# Side-chain swaps in a minibinder against a MerR-type protein

The target is the HTH merR-type domain-containing protein from Sutterella sp.

Target sequence: MRIGELAKHAGVPVETVRFYEAKGLLQAPVRLANNYRSYGPRHLARLHFIRHCRNLDIPLADIAALVSFDPTNGEDAEKIHGLIERQIGNIDTRIAELETLRGHLHDLLGRCHGHHSGQKCGVICGLEQCAPGLCEHCEHRLDR

Starting binder sequence: GKVFETAEEAFNYRDDLEAQLDEAGRAEMKAREAAILDEYHRTGDMEGFLRKMGAMVDYFEEMLAQ

Co-folded model of the target and the binder:
């Protein structure tokens, strides 16, 4: 199939497919007798694999390593396991950061449900804490 | 010069043109294309990408006409 059809089936922009080919992530197409590029099922399967890895936030460099490894080789299998374990750790870290962010947003909302009589909105006051010296009506903390 | 409206149009056109080139011409086109793709990956500038693809195609068409 031509690149436009491949890209449509994979759900990936055409320029992204060519970028992956240029970087060696996607196998080279077969050259037909008339020199046209021809992509096949193995290219589609590779694009689905790359897309799944990207959805898991695996960096392109690690995807390149994954597609080059022989999983029946003990050293390569250990490297694959190490890559996945590191990515799990990275995701765990990101989850903790998002949970902290969510907590900060809940705290800001709590400021609004607090004591508003005669005072500036607690959400605005909390957001202004990132700009030094701007809020005068609430207890202010620059690093909250 | 050639003006492309979409990336798919540009790649279909350059693939047709690449098929007319000898091995040296295909290698040169591949190298120029790789640089254009690298720049697009860094910048996200689709209009710049399409313009550079058109200029690359114009260059190879002029070479084939000679």
């Amino acid at each position: 199939m031509r690149i436009g059809e491949l890209a449509k089936h994979a759900g990936v922009p055409v320029e992204t497919v060519r970028f992956y080919e240029a970087k060696g992530l996607l196998q080279a197409p077969v050259r037909l007798a008339n020199n046209y590029r021809s992509y096949g099922p193995r290219h589609l399967a590779r694009l689905h694999f790359i897309r799944h890895c990207r959805n898991l936030d695996i960096p392109l460099a690690d995807i390149a390593a994954l597609v080059s490894f022989d999983p029946t080789n003990g050293e390569d299998a250990e490297k694959i396991h190490g890559l996945i374990e590191r990515q799990i750790g990275n995701i765990d870290t990101r989850i903790a950061e998002l949970e902290t962010l969510r907590g900060h947003l809940h705290d800001l909302l709590g400021r609004c449900h607090g004591h508003h009589s005669g005072q500036k909105c607690g959400v605005i006051c909390g957001l202004e804490q990132c700009a030094p010296g701007l809020c005068e009506h609430c207890e202010h903390r620059l690093d909250r | 010069g050639k003006v492309f409206e979409t990336a798919e149009e540009a790649f279909n056109y350059r693939d047709d043109l690449e098929a007319q080139l000898d091995e040296a011409g295909r290698a040169e086109m591949k190298a120029r294309e790789a640089a254009i793709l690298d720049e697009y990956h860094r910048t996200g500038d689709m209009e710049g990408f399409l313009r550079k693809m058109g200029a690359m195609v114009d260059y190879f068409e002029e070479m084939l006409a000679q």

Every structure and binding outcome here is a computed prediction, and none has been measured.

Design 1. The starting binder, our first parent, takes Glu8 to Tyr and Leu37 to Lys. Glu8, in helix 1, rests against target Gly4 and Val14, while Leu37, in helix 2, lies on target Arg18 and Phe19. The change seems to hurt badly, and the prediction yields no reliable bound position. A lysine beside target Arg18 would plausibly trade hydrophobic packing for repulsion, though the tyrosine may share the blame.

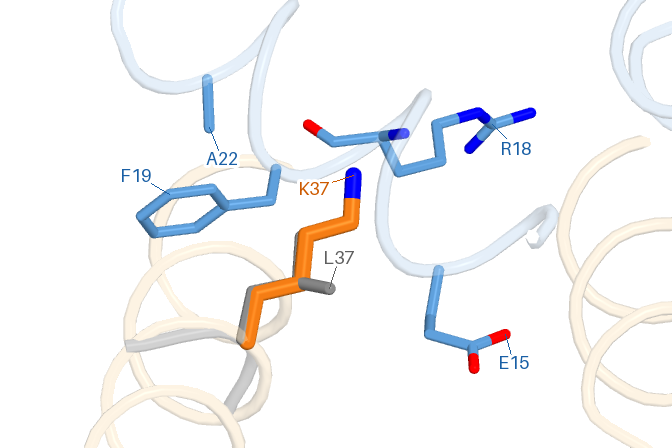
Leu37 to Lys overlaid on the parent's pose, with the old side chain gray, the new one orange, and target Glu15, Arg18, Phe19 and Ala22 blue. Each close-up shows one of several predicted models, with close polar atoms joined by dashes; only those that persist from model to model count as bonds in the text.

Design 2. The swaps are Phe11 to Leu, His41 to Phe and Leu50 to Lys. Phe11 sits on target Val14, Glu15 and Arg18, His41 meets target Phe19, and Leu50, in helix 3, has no lasting contact. Together they are predicted to make a tighter binder, which becomes the parent. Leu11 keeps the same partners, and Phe41 spreads across target Glu15, Thr16 and Phe19. Binder Ala19 gains a backbone hydrogen bond to target Asn35, and binder Glu33 now packs against target Arg18. The broader aromatic contact may help, but no swap is isolated.

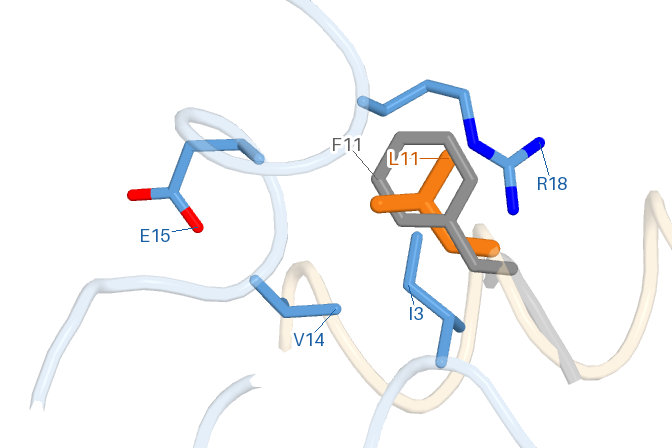
Phe11 to Leu, with target Ile3, Val14, Glu15 and Arg18.

Design 3. Next come Ala7 to Tyr, Ala19 to Lys and Glu33 to Gln. The alanines lie against target Glu15 and Asn35 respectively, and Glu33 forms a salt bridge with target Arg18. With these swaps, the complex is expected to be far less stable. No convincing pose emerges, so I can only suspect crowding where the alanines were, or the missing charge pair.

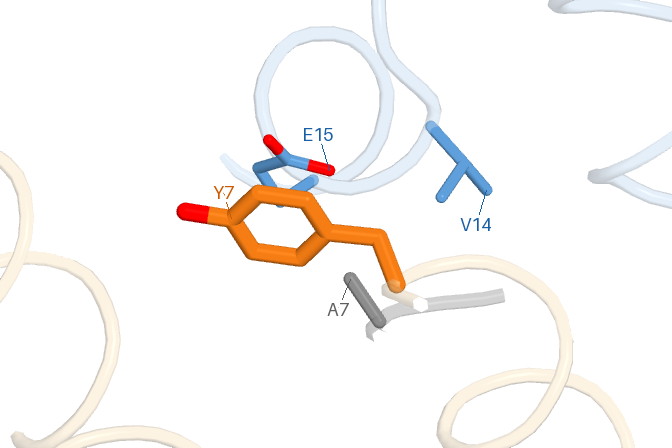
Ala7 to Tyr overlaid on the parent's pose, with target Val14 and Glu15.

Design 4. This one carries Arg14 to Ala, Lys30 to Gln and Glu33 to Pro. Arg14 stands near the like charges of target Arg18 and Arg37, Lys30 has no regular partner, and Glu33 pairs with target Arg18. Applied to the parent, the set is predicted to disfavor binding. Ala14 is clear of the target, Gln30 only grazes it, and Pro33 loses the salt bridge. Binder Tyr40 and Met46 also leave target Glu15. Proline probably distorts helix 2, which could mask any benefit from the other swaps.

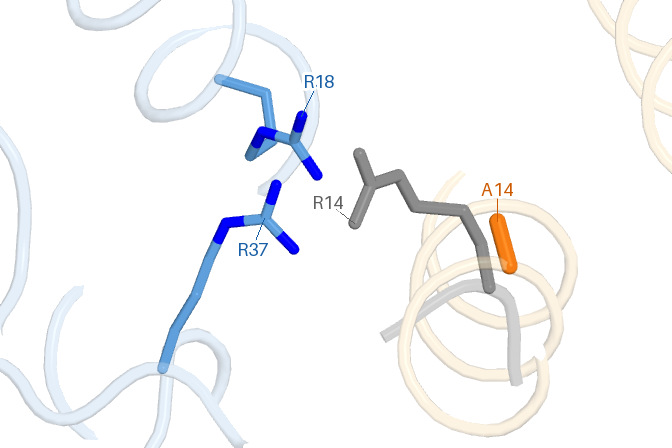
Arg14 to Ala, with target Arg18 and Arg37.

Design 5. Asp22 to Ser, in a loop, joins Lys30 to Gln, in helix 2. Neither old residue consistently touches the target. The variant is modelled as the stronger binder and becomes the parent. Ser22 stays out of contact, while Gln30 brushes target Arg31 and Arg37. The contacts explain little, though removing a positive charge near those arginines is chemically sensible.

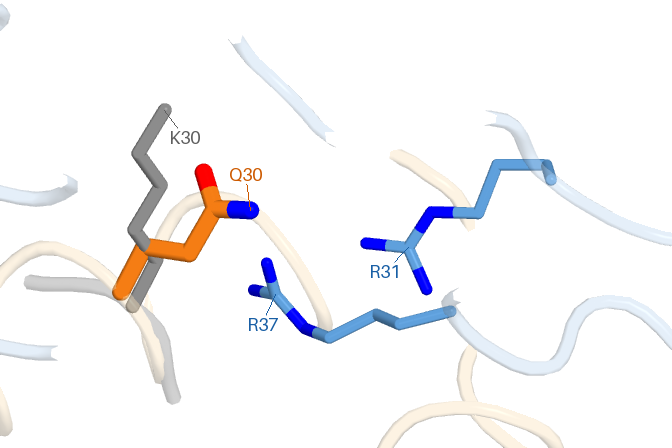
Lys30 to Gln, with target Arg31 and Arg37.

Design 6. Val3 to Thr and Glu5 to Asp alter the binder's N-terminal loop, where neither residue engages the target. The change seems to do essentially nothing to predicted binding, and the parent stays. The new residues are also out of contact, which probably explains the indifference.

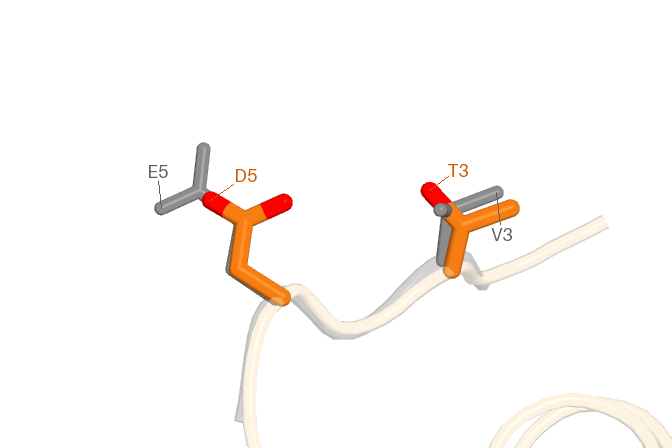
Val3 to Thr and Glu5 to Asp, with no target residue near enough to draw.

Design 7. Here we have Glu18 to Pro, Glu33 to Tyr and Leu37 to Phe. Binder Glu18 bridges target Arg31 and Arg37, Glu33 bridges target Arg18, and Leu37 covers target Arg18 and Phe19. The trio is predicted to make a much looser binder, with no dependable pose. Losing two acids that face arginines is a likely cause, perhaps compounded by proline in helix 1 and two bulky rings.

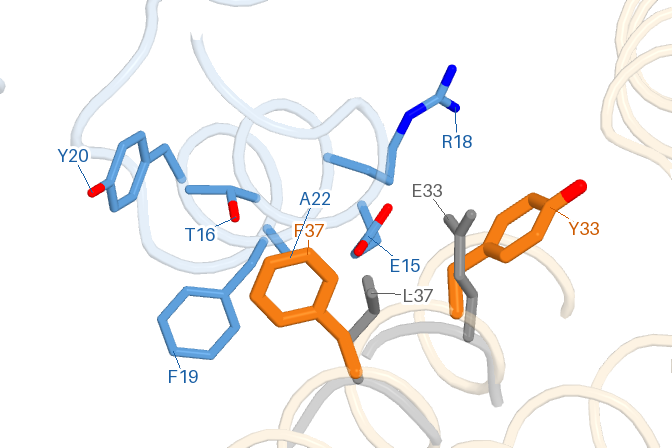
Leu37 to Phe and Glu33 to Tyr overlaid on the parent's pose, with target residues including Glu15, Arg18 and Phe19.

Design 8. Helix 1 takes Glu8 to Asp, Asp15 to Ser and Asp16 to Gln. Glu8 touches target Val14, Asp15 pairs with target Arg18 and Arg37, and Asp16 pairs with target Arg2 while hydrogen bonding to target Tyr36. Given these swaps, the computed complex is far less stable, and the binder cannot be placed with confidence. I suspect the neutralized aspartates, since serine and glutamine can hydrogen bond but cannot offset an arginine's charge.

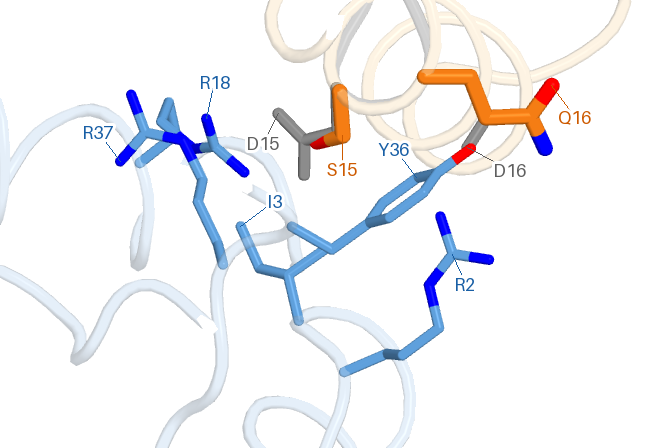
Asp15 to Ser and Asp16 to Gln overlaid on the parent's pose, with target Arg2, Ile3, Arg18, Tyr36 and Arg37.

Design 9. The swaps are Leu11 to Tyr and Arg14 to Gln. Leu11 lies on target Val14, Glu15 and Arg18, and Arg14 still faces target Arg18 and Arg37. On this parent, the pair is predicted to be roughly neutral, and it is not kept. Tyr11 holds the same contacts, and Gln14 skims target Arg18. Binder Asp15 trades its bridge to target Arg18 for one to target Arg2, so rearrangement may offset any relief from repulsion.

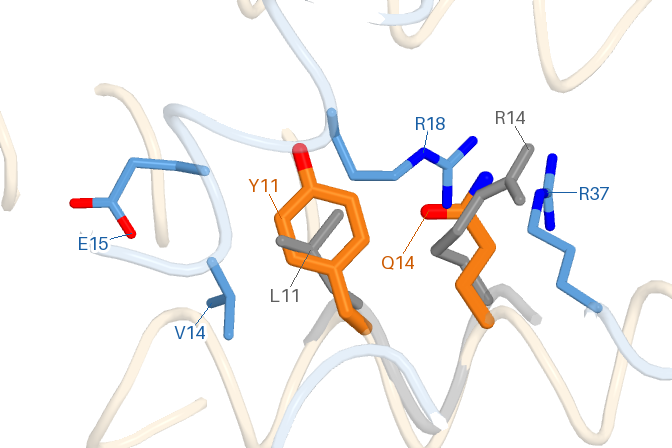
Leu11 to Tyr and Arg14 to Gln, with target Val14, Glu15, Arg18 and Arg37.

Design 10. Now come Asp15 to Gln, Asp38 to Gln and Phe49 to Arg. Asp15 bridges target Arg18 and Arg37, Asp38 bridges target Lys23, and Phe49 just reaches target Glu15. This variant is modelled as much the weaker binder, without a trustworthy pose. Again, acids facing basic residues are lost, although arginine at position 49 might also upset the binder's own helix packing.

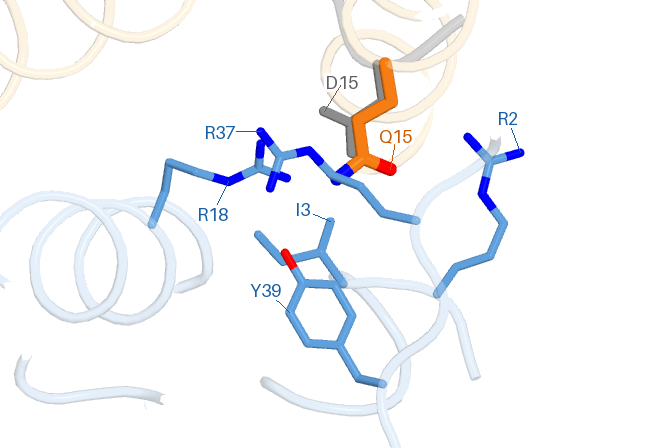
Asp15 to Gln overlaid on the parent's pose, with target residues including Arg2, Arg18 and Arg37.

Design 11. Helix 2 takes Glu33 to Leu and Phe41 to Asn. Glu33 pairs with target Arg18, and Phe41 covers target Glu15, Thr16 and Phe19. The change seems to hurt severely, leaving no credible predicted arrangement. Leucine cannot make the salt bridge and asparagine offers little nonpolar surface, so either could be responsible.

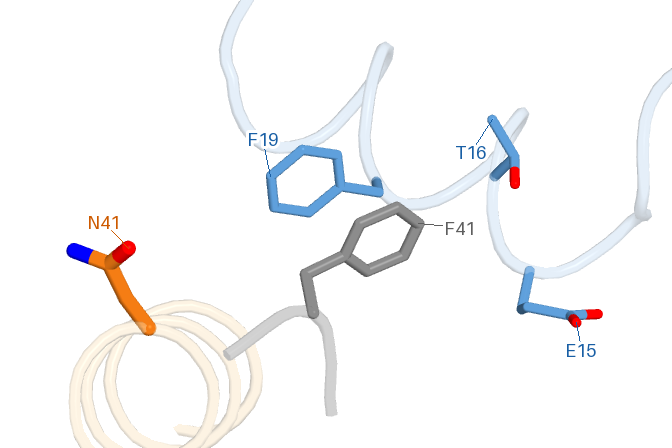
Phe41 to Asn overlaid on the parent's pose, with target Glu15, Thr16 and Phe19.

Design 12. This combines Val3 to Thr, Arg14 to Ala and Leu17 to Val. Only Arg14 is at the interface, close to target Arg18 and Arg37. The set is expected to make a tighter binder and is carried forward. None of the new residues holds a target contact, but binder Arg26 now meets target Asn35 and binder Leu37 reaches target Glu15. Relief of charge repulsion is my best guess, this time without the proline of design 4. Still, design 9 removed that charge without gain, and Val17 may contribute.

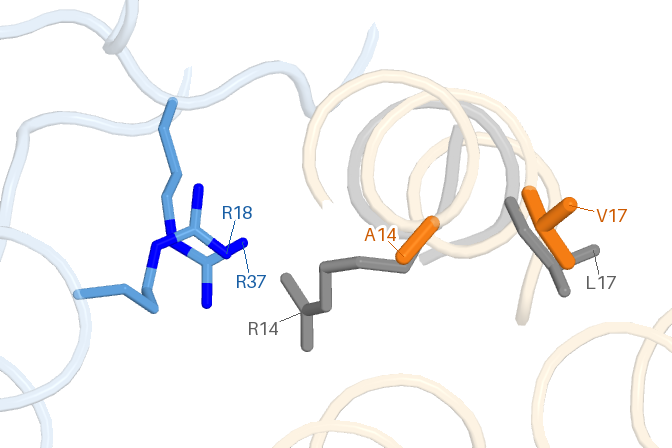
Arg14 to Ala and Leu17 to Val, with target Arg18 and Arg37.

Design 13. The swaps are Ala7 to Leu, Leu11 to Ala and Ala19 to Val. Ala7 touches target Glu15, Leu11 spans target Val14, Glu15 and Arg18, and Ala19 nestles against target Asn35 and Tyr36. With all three, the complex is predicted to be much less stable. Leu7 keeps its contact, but Ala11 hardly reaches the target, and Val19 loses the backbone hydrogen bond to target Asn35. Bulk seems to be removed where it fills space and added where it prevents close approach.

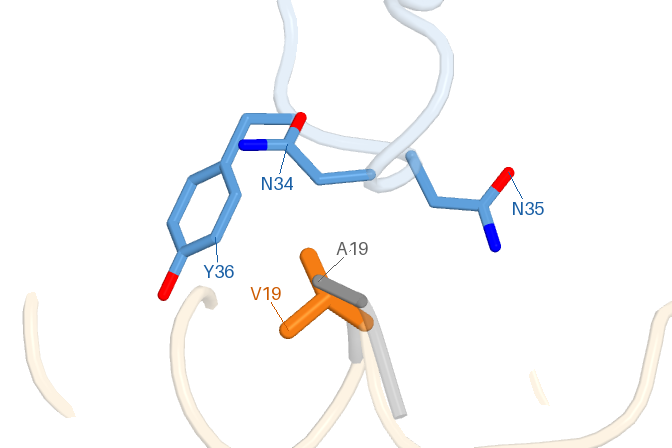
Ala19 to Val, with target Asn34, Asn35 and Tyr36.

Design 14. Ala34 to Lys accompanies Leu37 to Tyr. Ala34 grazes target Ala22, and Leu37 lies across target Glu15, Arg18 and Phe19. Applied to the parent, the pair disfavors modelled binding. Lys34 packs against target Ala22 but brings its charge near target Lys23. Tyr37 loses target Glu15, and binder Glu33 stops packing against target Arg18. Repulsion and an ill-fitting ring are both plausible causes.

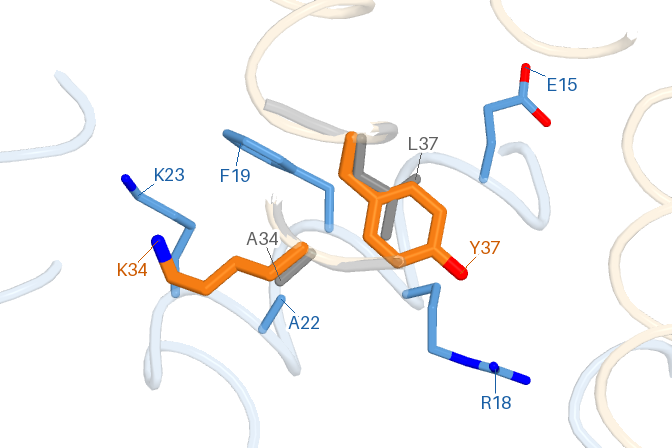
Leu37 to Tyr and Ala34 to Lys, with target Glu15, Arg18, Phe19, Ala22 and Lys23.

Design 15. Next are Leu11 to Phe, Glu18 to Asp and Gln30 to Lys. Leu11 sits on the patch around target Val14, while Glu18 bridges target Arg31 and Arg37, which Gln30 lightly touches. The variant is predicted to be neither clearly stronger nor weaker, so the parent stands. Phe11 keeps the same partners, the shorter Asp18 bridges only target Arg31, and Lys30 drops out of contact. These tolerated reversions caution against crediting Leu11 or Gln30 alone for the earlier gains.

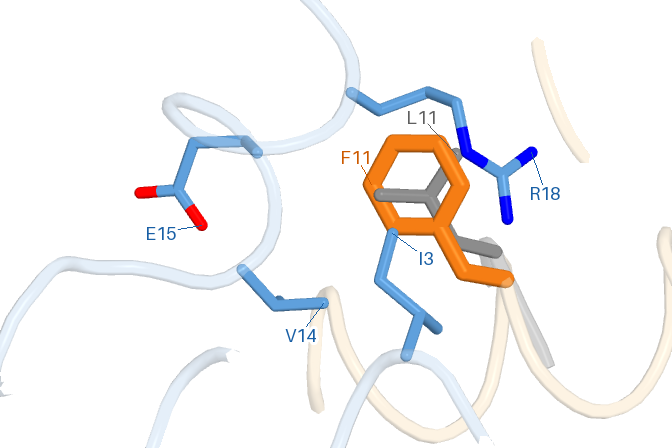
Leu11 to Phe, with target Ile3, Val14, Glu15 and Arg18.

Design 16. This one has Leu11 to Val, Gly25 to Ala and Phe41 to His. Leu11 contacts target Val14, Glu15 and Arg18, Gly25 has no partner, and Phe41 contacts target Glu15, Thr16 and Phe19. The change seems to do little to computed binding and is not retained. Val11 shifts to target Ile3 and Val14, Ala25 stays clear, and His41 keeps only target Phe19. Binder Phe49 settles against target Glu15, perhaps compensating.

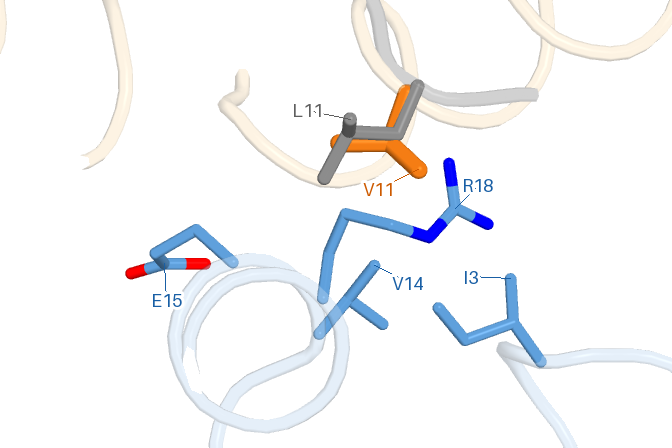
Leu11 to Val, with target Ile3, Val14, Glu15 and Arg18.

Design 17. The swaps are Asp16 to Pro, Ala19 to Leu and Asp38 to Glu. Asp16 hydrogen bonds to target Tyr36, Ala19 has its backbone bond to target Asn35, and Asp38 pairs with target Lys23. Together they are predicted to make a far looser binder. Glu38 preserves its salt bridge, but both hydrogen bonds disappear, and binder Asp15 loses its bridge to target Arg18. Proline and the larger leucine probably unseat this end of helix 1.

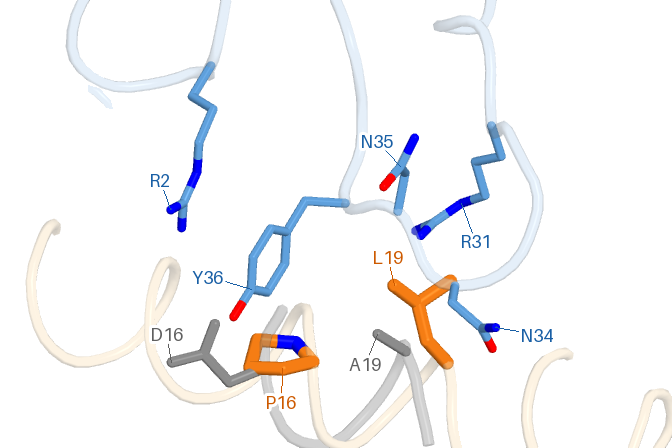
Ala19 to Leu and Asp16 to Pro, with target Arg2, Arg31, Asn34, Asn35 and Tyr36.

Design 18. Here the binder takes Leu21 to Val, Leu37 to Asn and Met46 to Gln. Leu21 and Met46 merely brush target Asn35 and Glu15 respectively, whereas Leu37 packs against target Glu15, Arg18 and Phe19. With these swaps, the complex is expected to be less stable. Val21 is out of contact and Gln46 remains marginal. Asn37 keeps target Phe19 and hydrogen bonds to the backbone of target Glu15, which apparently does not repay the lost hydrophobic packing.

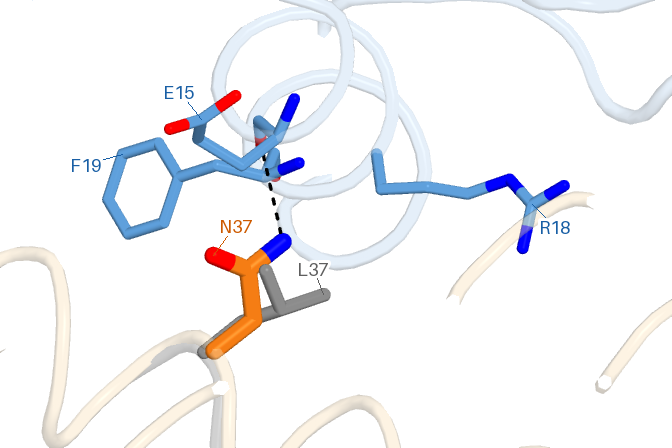
Leu37 to Asn, with target Glu15, Arg18 and Phe19.

The best overall is design 12, which accumulates the swaps of designs 2, 5 and 12. It is predicted to bind far better than the starting binder, with a confidently modelled interface.

Final binder sequence: GKTFETAEEALNYADDVEAQLSEAGRAEMQAREAAILDEYFRTGDMEGFKRKMGAMVDYFEEMLAQ

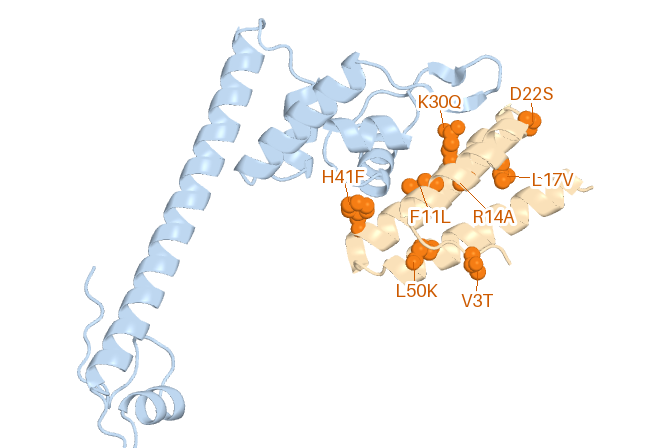
The whole final complex, with the target pale blue, the binder pale orange and side chains that differ from the start as orange spheres.

The predictions favor a binder that meets this target's basic residues with acids. Binder Asp15 pairs with target Arg18 and Arg37, Glu18 with target Arg31 and Arg37, Glu33 with target Arg18, and Asp38 with target Lys23, while Asp16 hydrogen bonds to target Tyr36. Every design that removes one of these charges fares worse, though always alongside other swaps. Aspartate appears acceptable at binder position 18.

For packing, they favor leucine at binder position 37, over target Glu15, Arg18 and Phe19, since designs with charged, polar or aromatic replacements all lose ground. Position 41 suits a ring against target Phe19, with phenylalanine covering more than histidine. Position 11, on target Val14, tolerates leucine, valine, phenylalanine or tyrosine, but alanine looks too small. Alanine does suit positions 7 and 19, the latter allowing a backbone hydrogen bond to target Asn35.

The predictions argue against positive charge near the target's arginines and lysine, as at binder positions 14, 34 and 37, against bulk at position 19, and against proline in either interface helix.